The target is a bacterial DUF1272 domain-containing protein, possibly a single domain of it.

Target sequence: MALEMRERCQRCAWPLGPDDDAAYVCSYESTFCATCANELNGICTDCSGELVRRPRRVRKSSGAETPSQA

Starting nanobody, numbered sequentially along the chain: EVQLVESGGGLVQPGGSLRLSCAASGRTSSILIMAWFRQAPGQEREFVAGIYIRHDEPLYADSVRGRFTNSRDNSKNTLYLQMNSLRAEDTAVYYCAALTTPYYSDELDASYFDYWGQGTLVTVSS

The predicted pose of the binder on its target:
Amino acid sequence: MALEMRERCQRCAWPLGPDDDAAYVCSYESTFCATCANELNGICTDCSGELVRRPRRVRKSSGAETPSQA
Amino acid sequence: EVQLVESGGGLVQPGGSLRLSCAASGRTSSILIMAWFRQAPGQEREFVAGIYIRHDEPLYADSVRGRFTNSRDNSKNTLYLQMNSLRAEDTAVYYCAALTTPYYSDELDASYFDYWGQGTLVTVSS
């Protein structure tokens, strides 16, 4: 199972691409932008647990594959 | 419930300007994105411009960037679309739409928007 890379803040719909360095998640993968995470004082509205910075997802295809898409 | 009422459509010459308005009423605090879509005959509705309400940040389709400007009057819950340098290909029915339910893809497809106005026709013709 892999971390679900939700592409929008669930509170304000702000876009959060998988390589975005300012997305925040709780342990259940509820996902927030930095602005909303700060306004929530780092506390998830769904589970009341902590919000932590989501790891960025980079492509793992470093072999002889086609170039990464934009 | 959210109600959206567009106004400002009409006939304009190429190179001309027009300003559309969308007045929102009802549960407007639930709106996350307000946007303009347009539909030409035989085409699907396409995203034109929008605003992320919480960030107060506009966004634009590539085809209108630099020509169209979103702005908003918070005291009136009104979204404006200033359309400059109009071209024949801008001819369409323009719809105001509101998104109130979060979703997880980065697309701004019409299917994600919960509330729609009735549309206002913009015709760009010499």

All structures and binding effects described here are computed predictions, not measurements.

## Mutant 1

Ser105Ile, in the binder's CDR3, is expected to reduce affinity. Serine makes a backbone hydrogen bond with target Arg8, whereas the mutant cannot be placed reliably. A bulky, β-branched side chain may distort this stretch of loop.

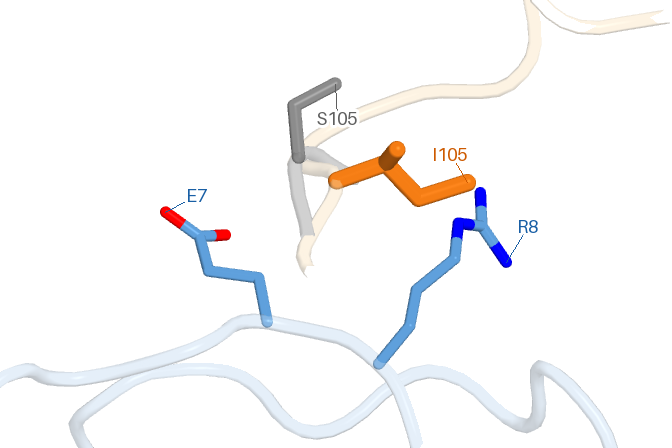
Ser105Ile overlaid on the earlier pose near target Glu7 and Arg8, with the old side chain gray, the new one orange and target residues blue. Each close-up shows one of several predicted models, with close polar atoms joined by dashes; the text goes by what most predictions agree on, which may be fewer bonds.

## Mutant 2

Leu32Lys/Arg54His gives a predicted gain and becomes the running best. In CDR1, Lys32 keeps leucine's packing on target Cys12 and Ala13, and adds packing on Arg11 and a hydrogen bond to its backbone. In CDR2, His54 still touches target Cys12, trades the salt bridge with Glu39 for a hydrogen bond, and removes a positive charge near Arg11. Either mutation could be responsible.

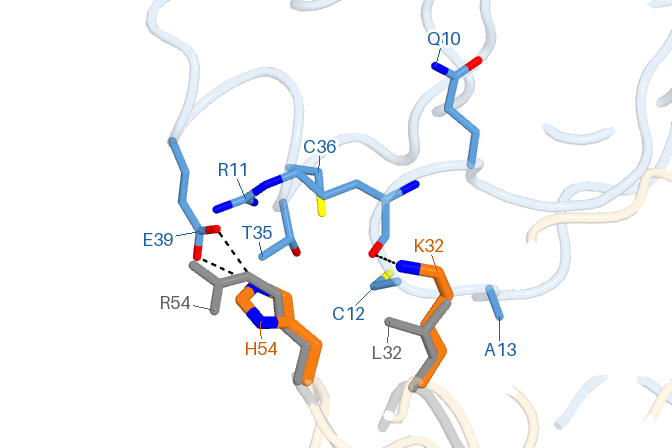
Leu32Lys/Arg54His with target Arg11, Cys12, Ala13 and Glu39.

## Mutant 3

Predicted binding is much weaker with Tyr52Thr/Tyr104Asn, and the pose becomes uncertain. CDR2's Tyr52 hydrogen-bonds to target Arg8 and lies against Ala13, Trp14 and Pro15, while CDR3's Tyr104 rests on target Arg6 and pairs backbones with Glu7. Small polar residues probably cannot cover these surfaces.

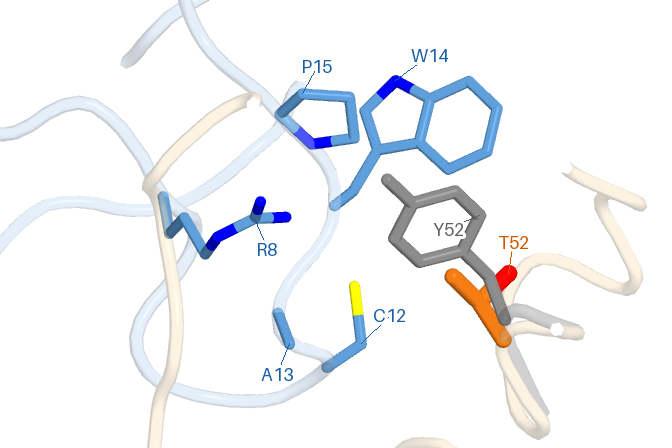
Tyr52Thr overlaid on the earlier pose, near target Arg8, Ala13, Trp14 and Pro15.

## Mutant 4

Ser105Pro/Asp106Glu brings a predicted loss, with no dependable pose. Both original residues make backbone hydrogen bonds with target Arg8. Proline lacks an amide hydrogen and may disturb that arrangement, while glutamate retains a negative charge at a position close to target Glu7.

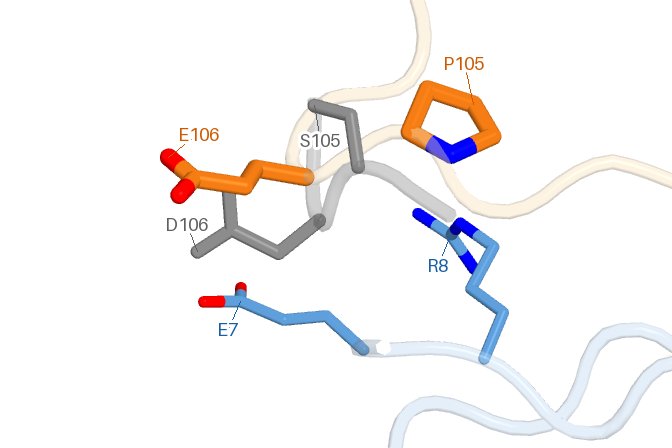
Ser105Pro/Asp106Glu beside target Glu7 and Arg8.

## Mutant 5

With Tyr104Phe, predicted affinity is lower. Removing the hydroxyl preserves both the packing on target Arg6 and the backbone pairing with Glu7, so the contacts do not explain the loss.

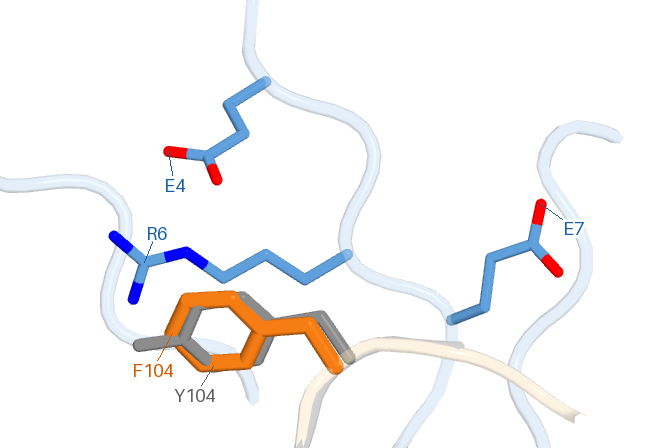
Tyr104Phe beside target Glu4, Arg6 and Glu7.

## Mutant 6

Tyr103Pro, in CDR3, is expected to enhance affinity and is carried forward. Proline gives up tyrosine's hydrogen bond to target Arg8 but still packs there. Binder Pro102 now reaches target Ala13, which binder Lys32 leaves, and binder Asp106 gains a backbone hydrogen bond with target Glu7. Proline may stiffen the loop in a shape that fits.

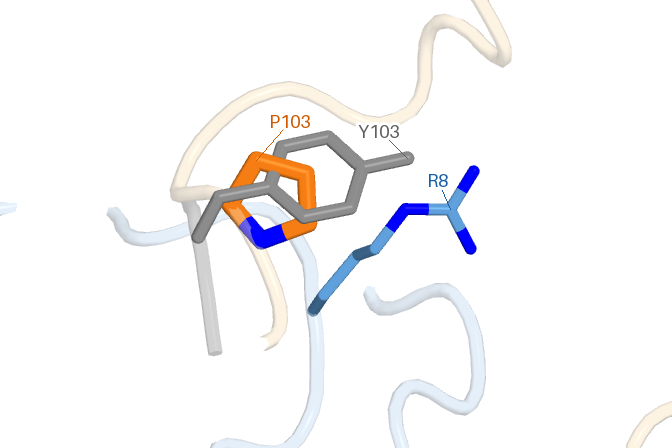
Tyr103Pro beside target Arg8.

## Mutant 7

Predicted binding is stronger with Tyr104Phe/Asp106Tyr, the new running best. Phe104 loses a hydrogen bond that tyrosine now makes to target Arg6, but keeps the packing on Glu4 and Arg6 and the backbone pairing with Glu7. Tyr106 drops a backbone bond to target Glu7, yet removes the charge repulsion there, keeps the Arg8 bond and reaches Pro15. Mutant 5 suggests that Tyr106 supplies the benefit, although that comparison predates Pro103.

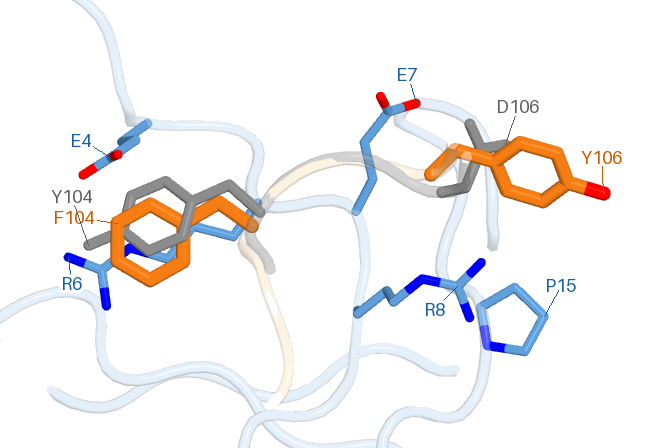
Tyr104Phe/Asp106Tyr with target Glu4, Arg6, Glu7, Arg8 and Pro15.

## Mutant 8

Pro103Val/Leu108Val, both in CDR3, produces a large predicted loss. Both original residues pack against target Arg8 in the running best. Val103 still does, but the shorter Val108 only grazes it, and target Ala13 passes from binder Pro102 back to Lys32. A looser loop or poorer coverage of the arginine could be the cause.

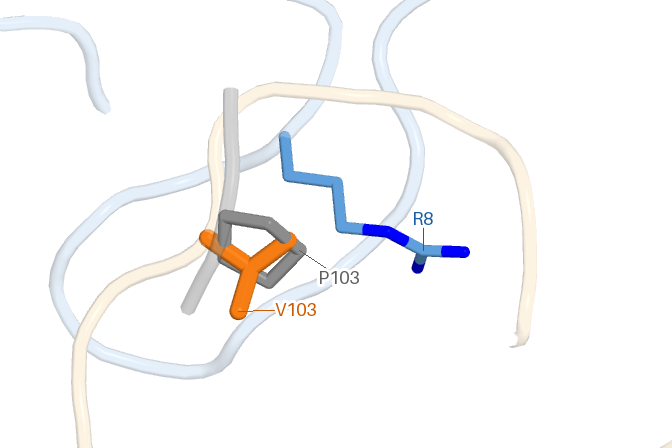
Pro103Val beside target Arg8.

## Mutant 9

Leu108Asp is expected to reduce affinity sharply. Aspartate replaces leucine's packing with a salt bridge to target Arg8, and binder Tyr52 loses its hydrogen bond to that arginine. Binder Tyr106 gains a backbone bond with target Glu7. The charge pair apparently cannot replace leucine's nonpolar contact, which may help position Arg8.

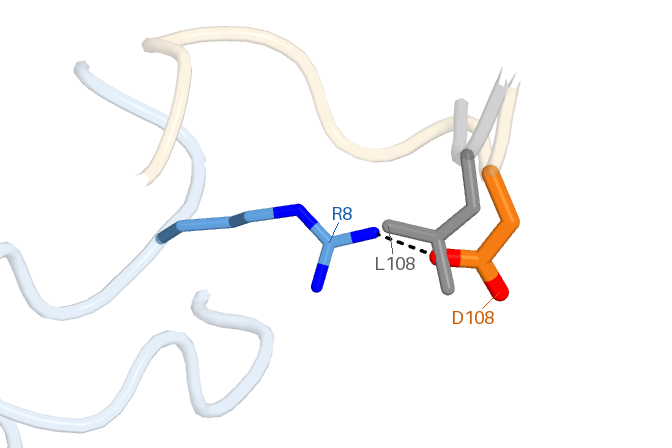
Leu108Asp beside target Arg8.

## Mutant 10

Predicted affinity is far lower for Lys32Tyr/Leu108Tyr, which finds no reliable binding mode. Large rings replace the lysine against target Arg11 and Cys12 and the leucine against Arg8. Either site may be too cramped for one.

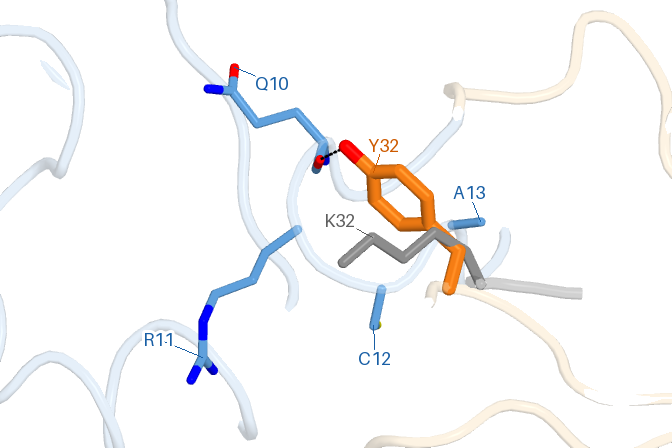
Lys32Tyr near target Arg11, Cys12 and Ala13.

## Mutant 11

Phe104Leu/Tyr106Asp makes predicted binding much weaker. Leu104 keeps the contacts with target Arg6 and Glu7 but no longer reaches Glu4. Asp106 regains its backbone bond to target Glu7, but restores the repulsion there and loses Pro15. The cost cannot be divided between these two lost rings.

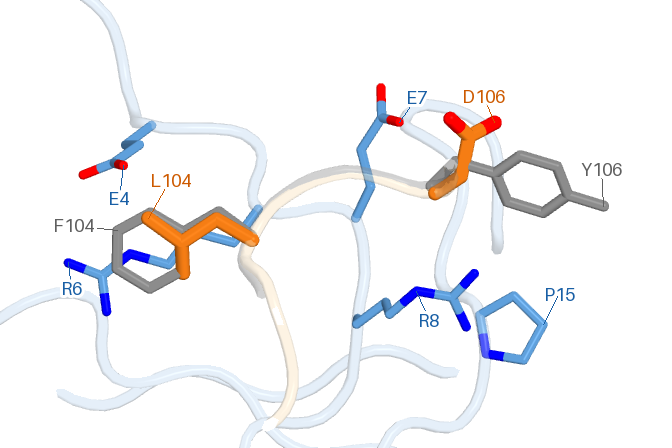
Phe104Leu/Tyr106Asp with target Glu4, Arg6, Glu7, Arg8 and Pro15.

## Mutant 12

Pro102Ala, in CDR3, lowers predicted affinity. Alanine touches target Gln10 and Ala13 just as proline does, and binder Lys32 and Tyr106 even gain contacts with target Ala13 and Glu7, respectively. The contacts do not account for the result, but lost loop rigidity might.

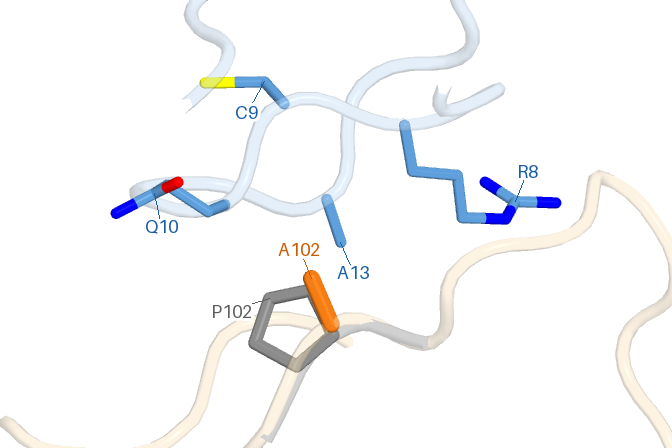
Pro102Ala near target Gln10 and Ala13.

## Mutant 13

Phe104Ile/Leu108Ala carries a large predicted loss and leaves the placement unresolved. It removes the ring lying on target Glu4 and Arg6 and most of the side chain lying on Arg8. Both mutations plausibly reduce packing.

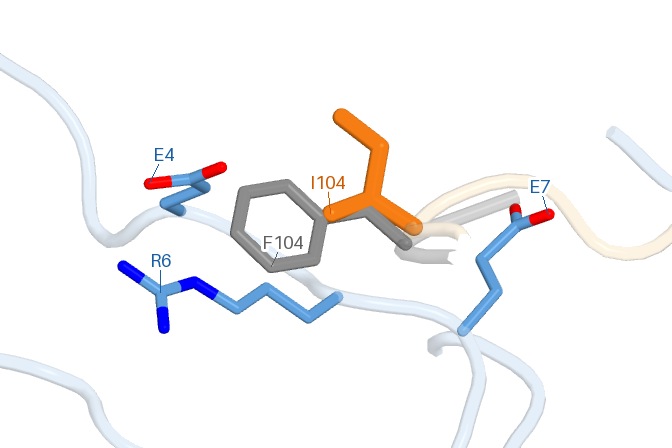
Phe104Ile beside target Glu4, Arg6 and Glu7.

## Mutant 14

Leu108Gln leaves predicted affinity far lower. Glutamine makes no lasting contact with the target, and binder Tyr52 again loses its hydrogen bond to target Arg8, although binder Glu107 gains a backbone bond there. Together with aspartate, this suggests that the position needs a nonpolar side chain.

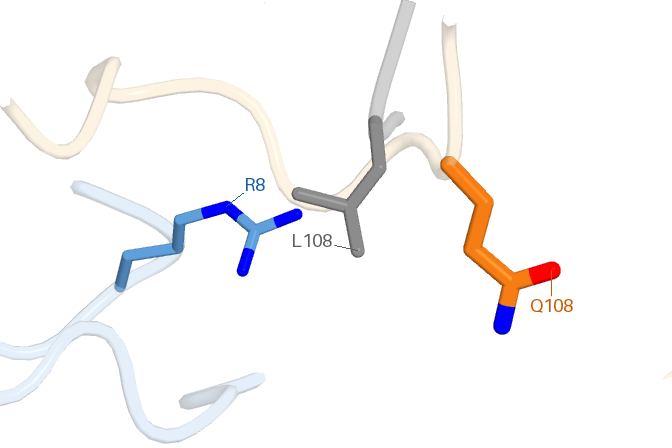
Leu108Gln beside target Arg8.

## Mutant 15

Lys32Gln/Leu108Phe is expected to reduce affinity greatly, and no convincing pose emerges. Glutamine is shorter than lysine and may miss the backbone of target Arg11. Phenylalanine is nonpolar, but may not fit leucine's place beside target Arg8.

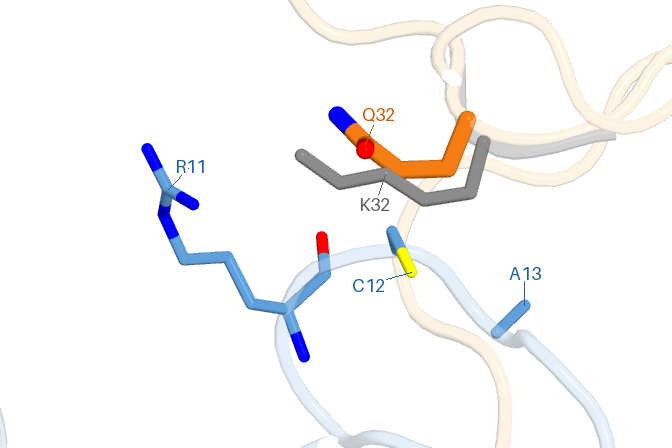
Lys32Gln overlaid on the earlier pose, near target Arg11, Cys12 and Ala13.

## Mutant 16

For Ile33Val/Tyr52Arg, predicted binding is much weaker and the pose is unreliable. Valine shortens the CDR1 side chain touching target Ala13. Arginine removes the ring lying across target Ala13 to Pro15 and would bring a like charge toward Arg8. That seems the greater disruption, though it is not tested alone.

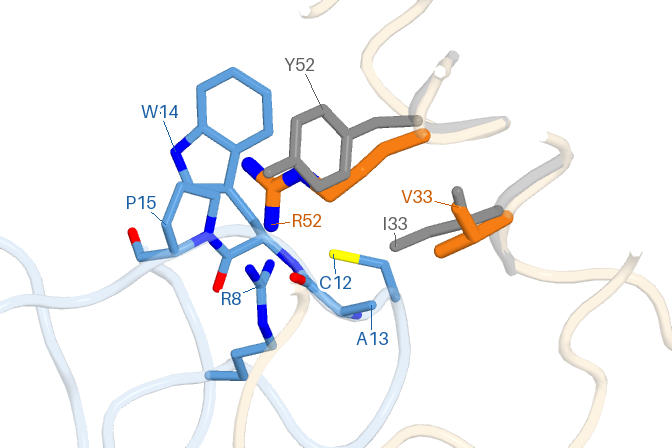
Ile33Val/Tyr52Arg overlaid on the earlier pose, near target Arg8, Ala13, Trp14 and Pro15.

## Mutant 17

Lys32Tyr alone causes a large predicted loss, with no trustworthy pose. This mutation is therefore damaging even without the Leu108Tyr of mutant 10. A rigid ring probably fits poorly against target Arg11 and Cys12, where the slimmer leucine and lysine are both accommodated.

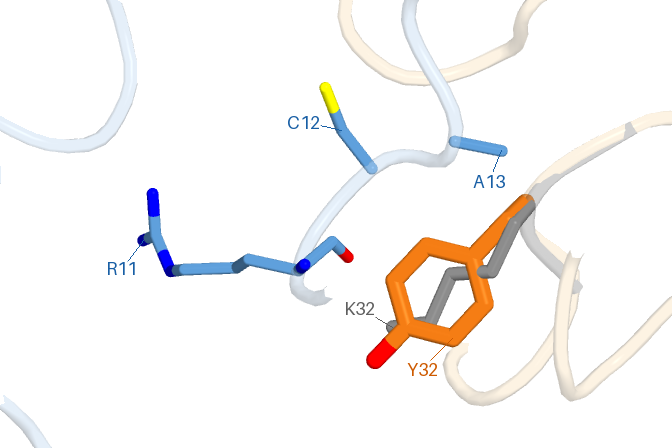
Lys32Tyr overlaid on the earlier pose, near target Arg11, Cys12 and Ala13.

## Mutant 18

Ser105Asn/Tyr106Asp leaves predicted affinity about the same, so the running best stays. Asn105 keeps the backbone hydrogen bond with target Arg8. Asp106 loses its predecessor's packing on target Glu7 and Pro15 and sits near Glu7's like charge, but makes backbone bonds with both Glu7 and Arg8. Binder Pro102 and Glu107 gain contacts with target Arg8 as binder Leu108 loses its own. Tyr106 is thus dispensable here, perhaps because the loop rearranges, which points toward Phe104Leu as the larger problem in mutant 11.

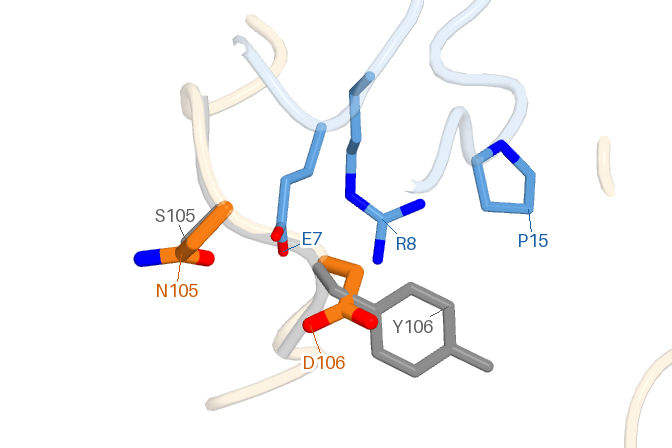
Ser105Asn/Tyr106Asp with target Glu7, Arg8 and Pro15.

## Mutant 19

His55Arg/Pro102Phe is expected to reduce affinity severely, and the binder cannot be positioned with confidence. CDR2's His55 packs against target Trp14 and Thr35, and Pro102 against target Gln10 and Ala13. Either larger replacement could crowd its site.

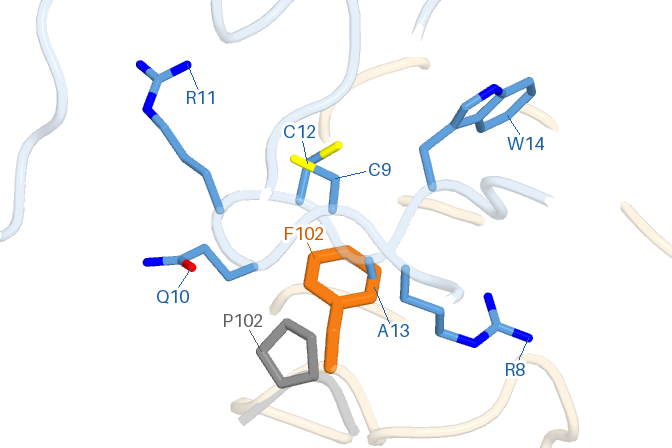
Pro102Phe overlaid on the earlier pose, near target Arg8, Gln10 and Ala13.

## What the predictions favor

The best design overall is mutant 7, carrying Leu32Lys/Arg54His/Tyr103Pro/Tyr104Phe/Asp106Tyr. Its predicted affinity is far higher than that of the starting nanobody, and its modelled interface is moderately confident.

Final sequence: EVQLVESGGGLVQPGGSLRLSCAASGRTSSIKIMAWFRQAPGQEREFVAGIYIHHDEPLYADSVRGRFTNSRDNSKNTLYLQMNSLRAEDTAVYYCAALTTPPFSYELDASYFDYWGQGTLVTVSS

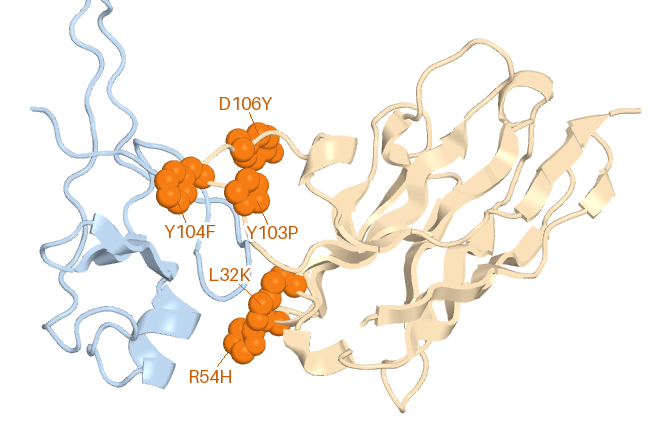
The final complex, with the target pale blue, the binder pale orange and side chains that differ from the start as orange spheres.

The predictions favor a CDR3 that follows the target loop from Glu4 to Pro15, with backbone hydrogen bonds at Glu7 and Arg8. On the binder, that means prolines at 102 and 103, an aromatic ring at 104 over target Glu4 and Arg6, and a small polar residue at 105. Tyrosine suits 106, although aspartate does about as well when paired with Asn105. Position 108 favors leucine against target Arg8, and every mutant replacing it shows a large predicted loss.

In the binder's other loops, the favored residues are a slender Lys32 reaching the backbone of target Arg11, Ile33 on target Ala13, and Tyr52 spanning target Arg8 and Ala13 to Pro15. Compact histidines at 54 and 55 meet target Glu39 and Trp14, and binder Glu57 also touches Trp14. Support for these choices comes mostly from paired mutations or contacts alone.

The predictions argue against tyrosine at binder position 32, isoleucine at 105 and, less directly, removing the rings at 52 and 104. They also disfavor polar residues at 108, even one that forms a salt bridge with target Arg8.